Mutating a nanobody against a BadM/Rrf2 family transcriptional regulator

The target is a BadM/Rrf2 family transcriptional regulator: MKLTRYTDYALRVIIYLGSRDDGLSSIAEISALYDISRNNLMKVVQDLAHLGYVEAIRGRSGGIRLGRPARDINLGTLIRHTEKNQKLVDCTQCVIAPVCGLPGVLSEATRAFFAVLDKYTLADLLVQRRHFNDLLIFSDQ

The binder starts as this nanobody, numbered sequentially along its chain: QLQLVESGGGLVQAGGSMRLSCAASRNIYALIMQWHRQAPGKQRELVAKIFGTDTDYADSVKGRFTISRDNTKNTVYLQMNSLKVEDTAVYYCAAAPPFSTKVYWGQGTQVTVSS

All structures and outcomes here are a model's predictions, untested by experiment.

Is P97→W, in the binder's CDR3, deleterious to binding of the target?

Prediction: Yes, severely. P97 rests against target L33 and Y34, whereas the tryptophan mutant cannot be placed with confidence. A bulky indole may not fit where the compact proline ring sits. The starting design remains the parent, the best design so far.

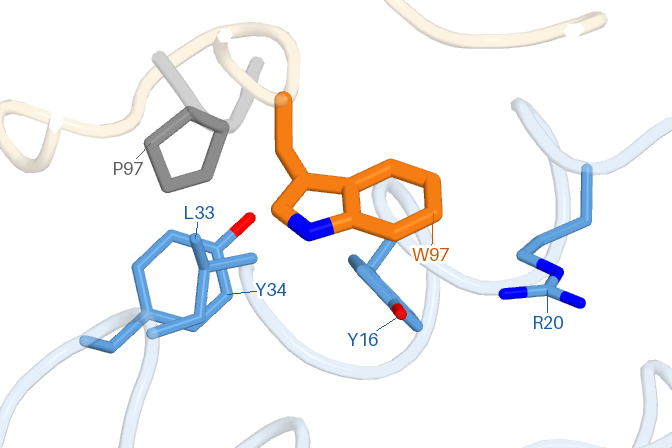
P97→W, with the old side chain gray, the new one orange, and target Y16, R20, L33 and Y34 blue. Here and below, any dashes link polar atoms that lie close in one sampled model; the description keeps to bonds found in a majority of the models.

Up, down or flat: how does F51→D, in CDR2, affect binding?

Prediction: Up. F51 touches target S19, R129 and F132. Aspartate instead forms a salt bridge with R129 and meets N133, suggesting that a negative charge suits this spot. The binder also shifts, its A30 and Q34 gaining hydrogen bonds that may contribute. This mutant becomes the parent.

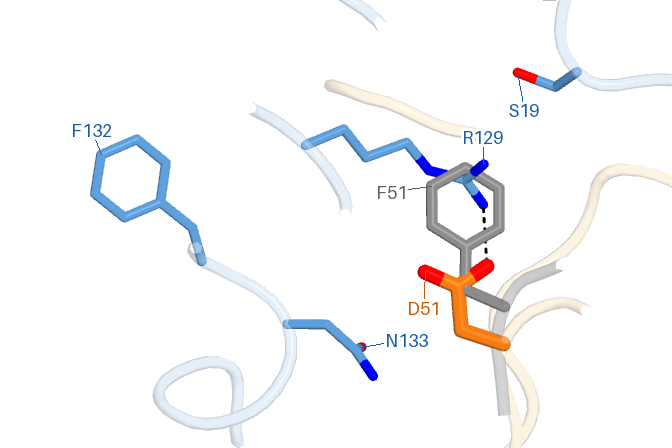
F51→D beside target S19, R129, F132 and N133.

Would F99→E, in CDR3, likely compromise the binder's hold on the target?

Prediction: Yes, badly. F99 lies against target I15 and R129 and makes a backbone hydrogen bond to R12. With glutamate, no reliable complex emerges, probably because a charge is costly where the nonpolar ring sat.

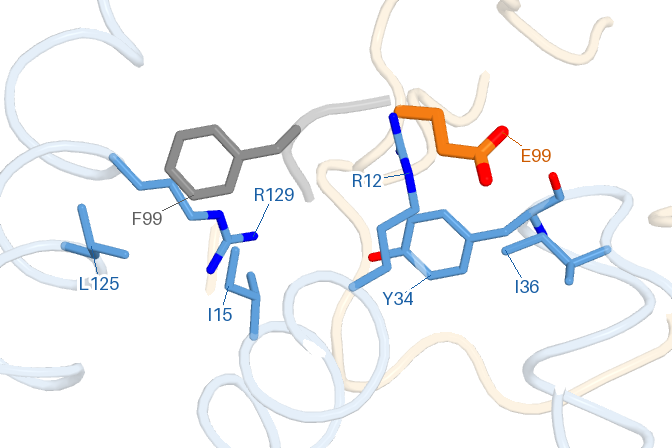
F99→E laid onto the parent's pose, near target R12, I15, L125 and R129.

Does the CDR1 mutant Q34→G bind less or more avidly than the parent?

Prediction: Less avidly. Binder Q34 hydrogen-bonds to the backbone of target L136 and F138 and leans on F138, which glycine only grazes. The binder shifts, and its A30 and K49 lose hydrogen bonds too, so glutamine may help set its position.

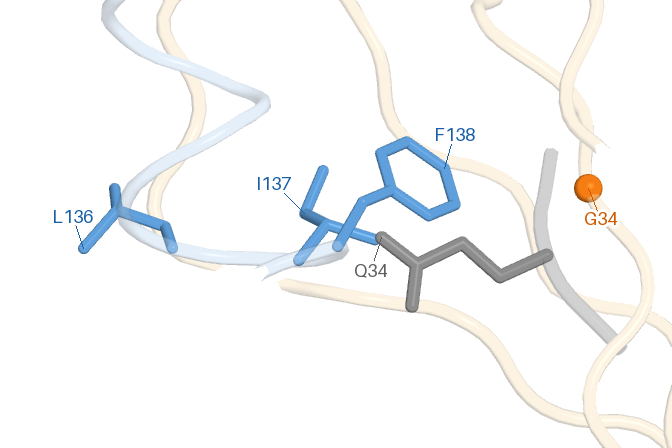
Q34→G beside target L136, I137 and F138.

Is I32→L + Q34→M, both in CDR1, deleterious to binding?

Prediction: No, it is advantageous. Binder residue 32 trades target L136 and F138 for N133, while methionine gives up glutamine's hydrogen bonds and finds no lasting partner. Binder K49 gains a salt bridge with target D134. This comparison alone cannot apportion the credit, and both mutations pass into the new parent.

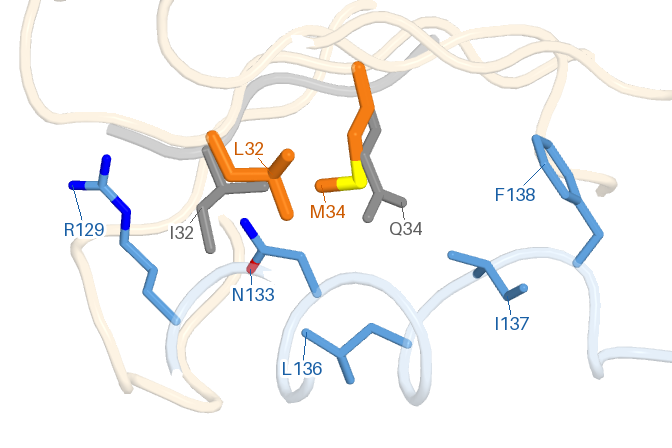
I32→L + Q34→M beside target N133, L136, I137 and F138.

Does binding go up, go down or stay flat with P97→R in CDR3?

Prediction: Sharply down. Proline's fit against target L33 and Y34 gives way to an uncertain placement. Since arginine and tryptophan both fare poorly, the site may need proline's small size or the bend it gives the loop.

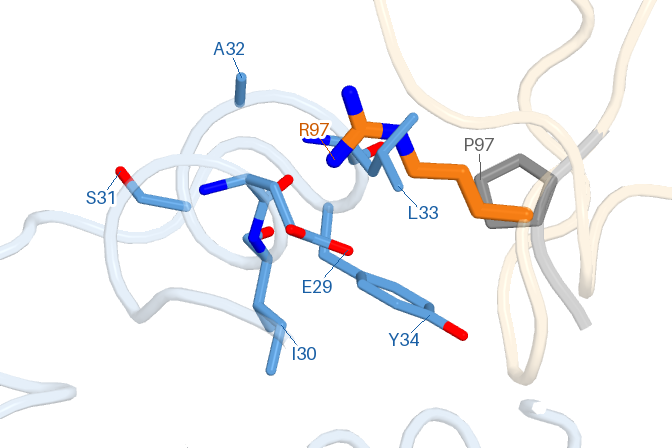
P97→R laid onto the parent's pose, near target E29, A32, L33 and Y34.

Would P98→S, in CDR3, likely loosen the binder's hold?

Prediction: Yes, greatly. P98 nestles against target Y16, S19 and R129, with a backbone hydrogen bond to Y34. The serine mutant has no convincing bound arrangement, perhaps because it sacrifices both nonpolar surface and loop stiffness.

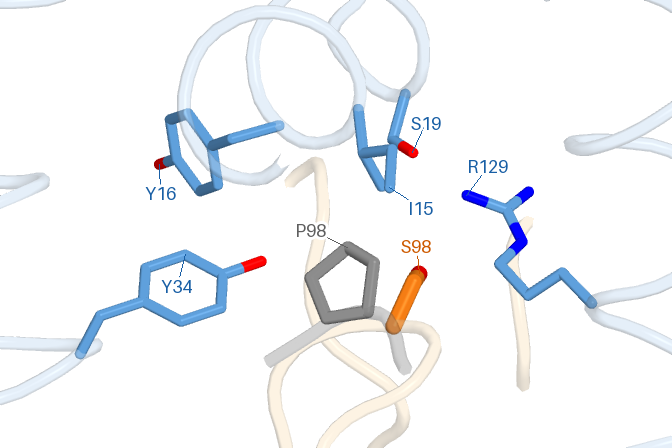
P98→S laid onto the parent's pose, near target Y16, S19, Y34 and R129.

Can you tell whether the CDR2 mutant K49→L binds less or more avidly than the parent?

Prediction: Far less avidly. K49 forms a salt bridge with target D134 and touches I137; with leucine, the model cannot settle on a complex. Leucine offers neither charge nor side-chain hydrogen bonds, which this site appears to want.

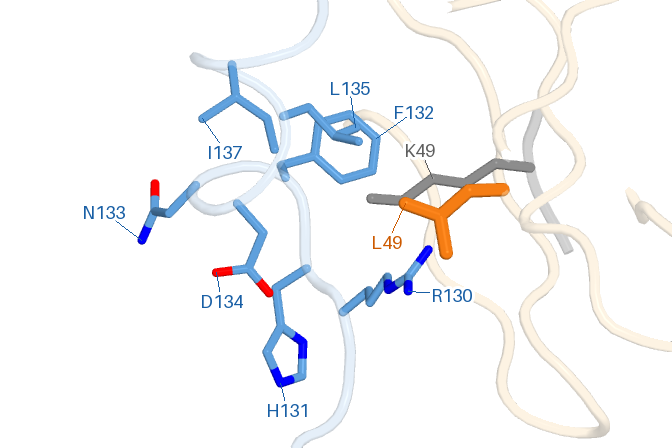
K49→L beside target R130, N133, D134 and I137.

Is F99→E deleterious to binding now that the parent carries L32 and M34?

Prediction: Yes, severely again. Here the CDR3 ring sits among target I15, L125, Q128, R129 and F132, and glutamate again leaves the binding mode unresolved. These largely nonpolar surroundings seem to reject a carboxylate despite the nearby arginine.

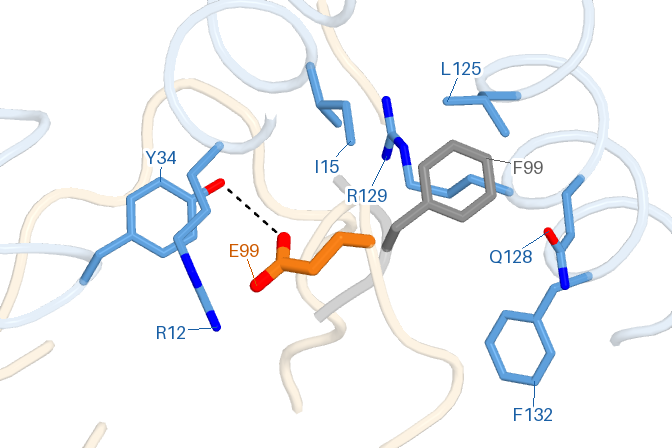
F99→E beside target I15, L125, Q128, R129 and F132.

Up, down or flat: how does F99→L, at the same position, affect binding?

Prediction: Down. Leucine keeps target I15 and makes a backbone hydrogen bond to R12, but loses L125, Q128, R129 and F132. The drop is milder than with glutamate, suggesting that nonpolar character helps and the ring's reach adds more.

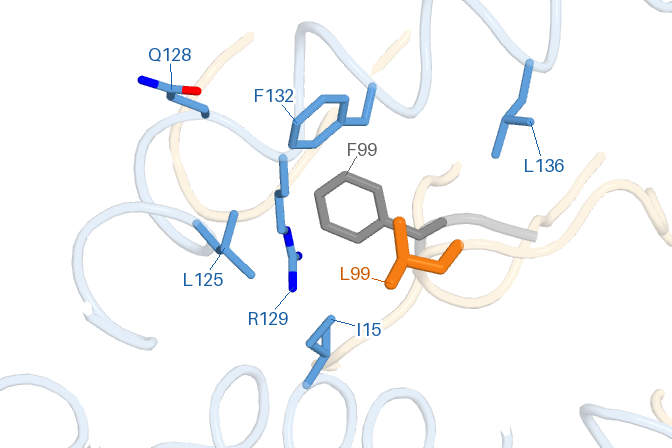
F99→L beside target I15, L125, Q128, R129 and F132.

Would P98→A, in CDR3, likely compromise the hold on the target?

Prediction: Yes, badly. Proline meets target Y16, S19, Y34 and R129, but the alanine mutant finds no dependable position. Since alanine is nonpolar, serine's polarity is unlikely to be the whole problem; the proline ring itself seems to matter.

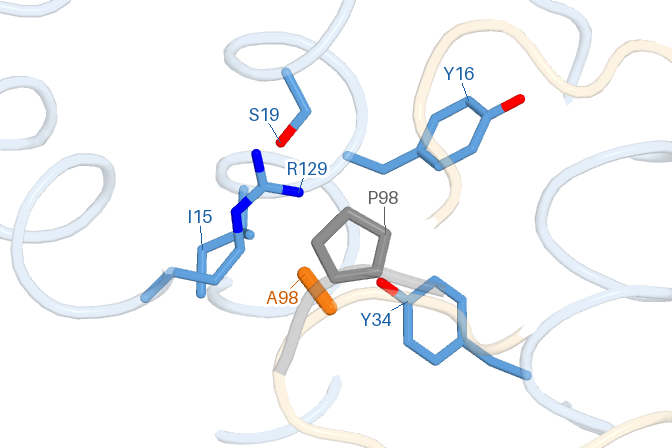
P98→A beside target Y16, S19, Y34 and R129.

Does the CDR1 mutant M34→Q bind less or more avidly than the parent?

Prediction: More avidly. Where methionine has no stable contact, glutamine again touches target F138 and hydrogen-bonds to the backbone of L136 and F138, although binder K49 loses its salt bridge. This mutant becomes the parent. It differs from the earlier F51→D parent only by I32→L, which points to leucine as the helpful half of the double mutation.

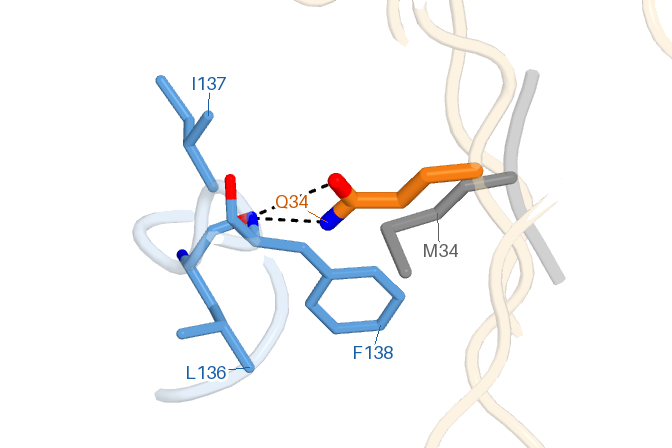
M34→Q beside target L136, I137 and F138.

Is P98→Y, in CDR3, deleterious to binding?

Prediction: Yes, strongly. In this parent, P98 touches target I15 and R129 and keeps its backbone hydrogen bond to Y34. Tyrosine yields no trustworthy complex, so a larger ring apparently cannot stand in for proline's shape and rigidity.

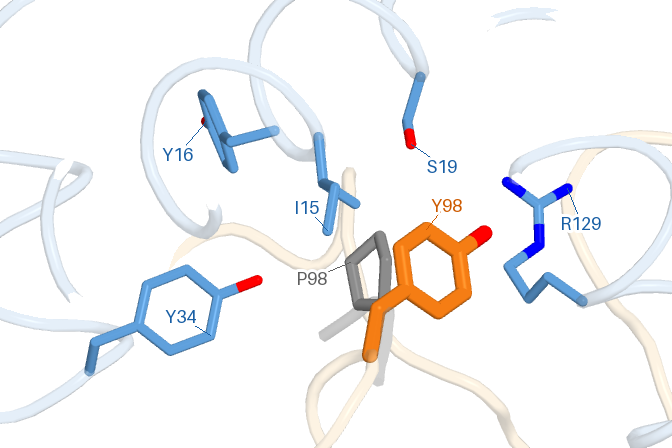
P98→Y beside target I15, Y16, Y34 and R129.

Does binding go up, go down or stay flat with A30→G in CDR1?

Prediction: Far down. Alanine tucks against target Y16, S19 and R20, and glycine exchanges these contacts for a backbone hydrogen bond to R129. Losing the methyl group may leave a gap and loosen the loop, though the contacts alone hardly explain so large a drop.

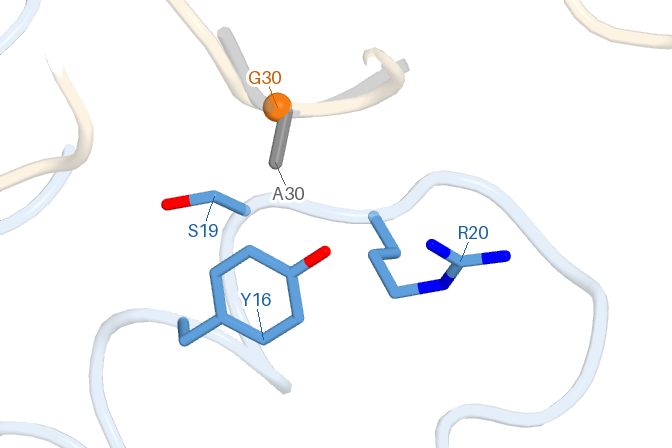
A30→G beside target Y16, S19 and R20.

Would Y29→K, in CDR1, likely weaken the binder's hold?

Prediction: Yes, it likely would. Tyrosine lies across target S19, R20 and D21, while lysine makes only a salt bridge with D21. That charge pair apparently does not repay the loss of the ring's broad contact.

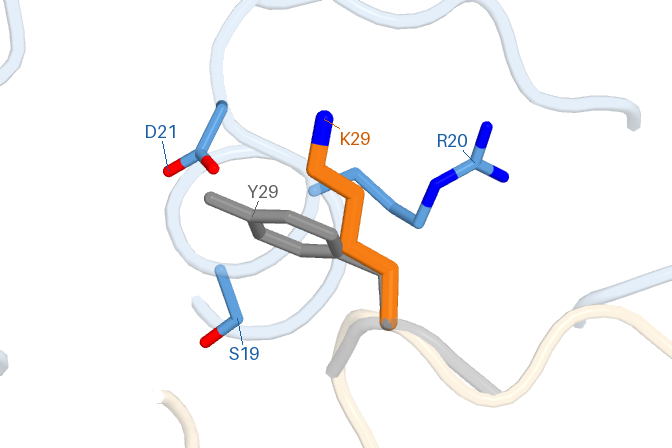
Y29→K beside target S19, R20 and D21.

Can you tell whether the CDR1 mutant R26→M + L32→N binds less or more avidly than the parent?

Prediction: About equally avidly, so the parent stays. Binder residue 26 moves from target A32 to L33, and binder residue 32 keeps target F138 but loses N133 and L136. Both mutations may be nearly neutral, or their effects may cancel.

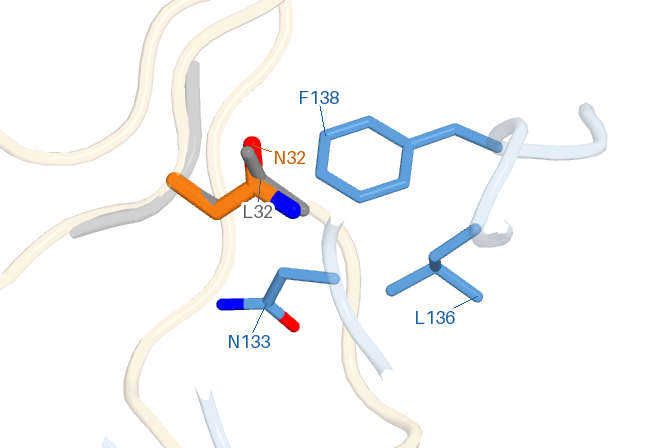
L32→N beside target N133, L136 and F138.

The best design overall carries I32→L + F51→D: QLQLVESGGGLVQAGGSMRLSCAASRNIYALLMQWHRQAPGKQRELVAKIDGTDTDYADSVKGRFTISRDNTKNTVYLQMNSLKVEDTAVYYCAAAPPFSTKVYWGQGTQVTVSS

It is predicted to bind far better than the starting design, with moderate confidence in its modelled interface.

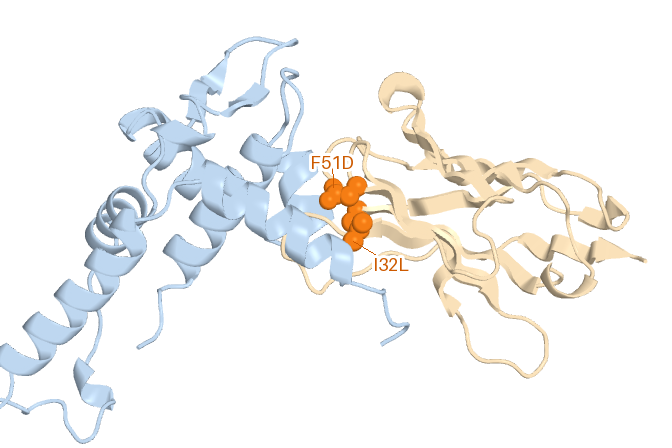
The whole final complex, with the target pale blue, the binder pale orange and the side chains changed by I32→L + F51→D as orange spheres.

For this target, the predictions favor a CDR3 with P97 against target L33 and Y34, P98 beside target I15 and R129, and a large nonpolar F99 reaching target I15, L125 and R129. In CDR2 they favor charged side chains: D51 to pair with target R129, and K49 to hydrogen-bond to the target backbone at N133, D134 and L136.

In CDR1 they favor aromatic Y29 and small A30 against the target surface around S19 and R20, and Q34 to engage the backbone of target L136 and F138. Leucine is preferred to isoleucine at binder position 32, though asparagine is tolerated alongside R26→M. They argue most strongly against replacing either proline, putting an acid at 99, making 49 nonpolar or trimming 30 to glycine, and less strongly against leucine at 99, lysine at 29, or glycine or methionine at 34.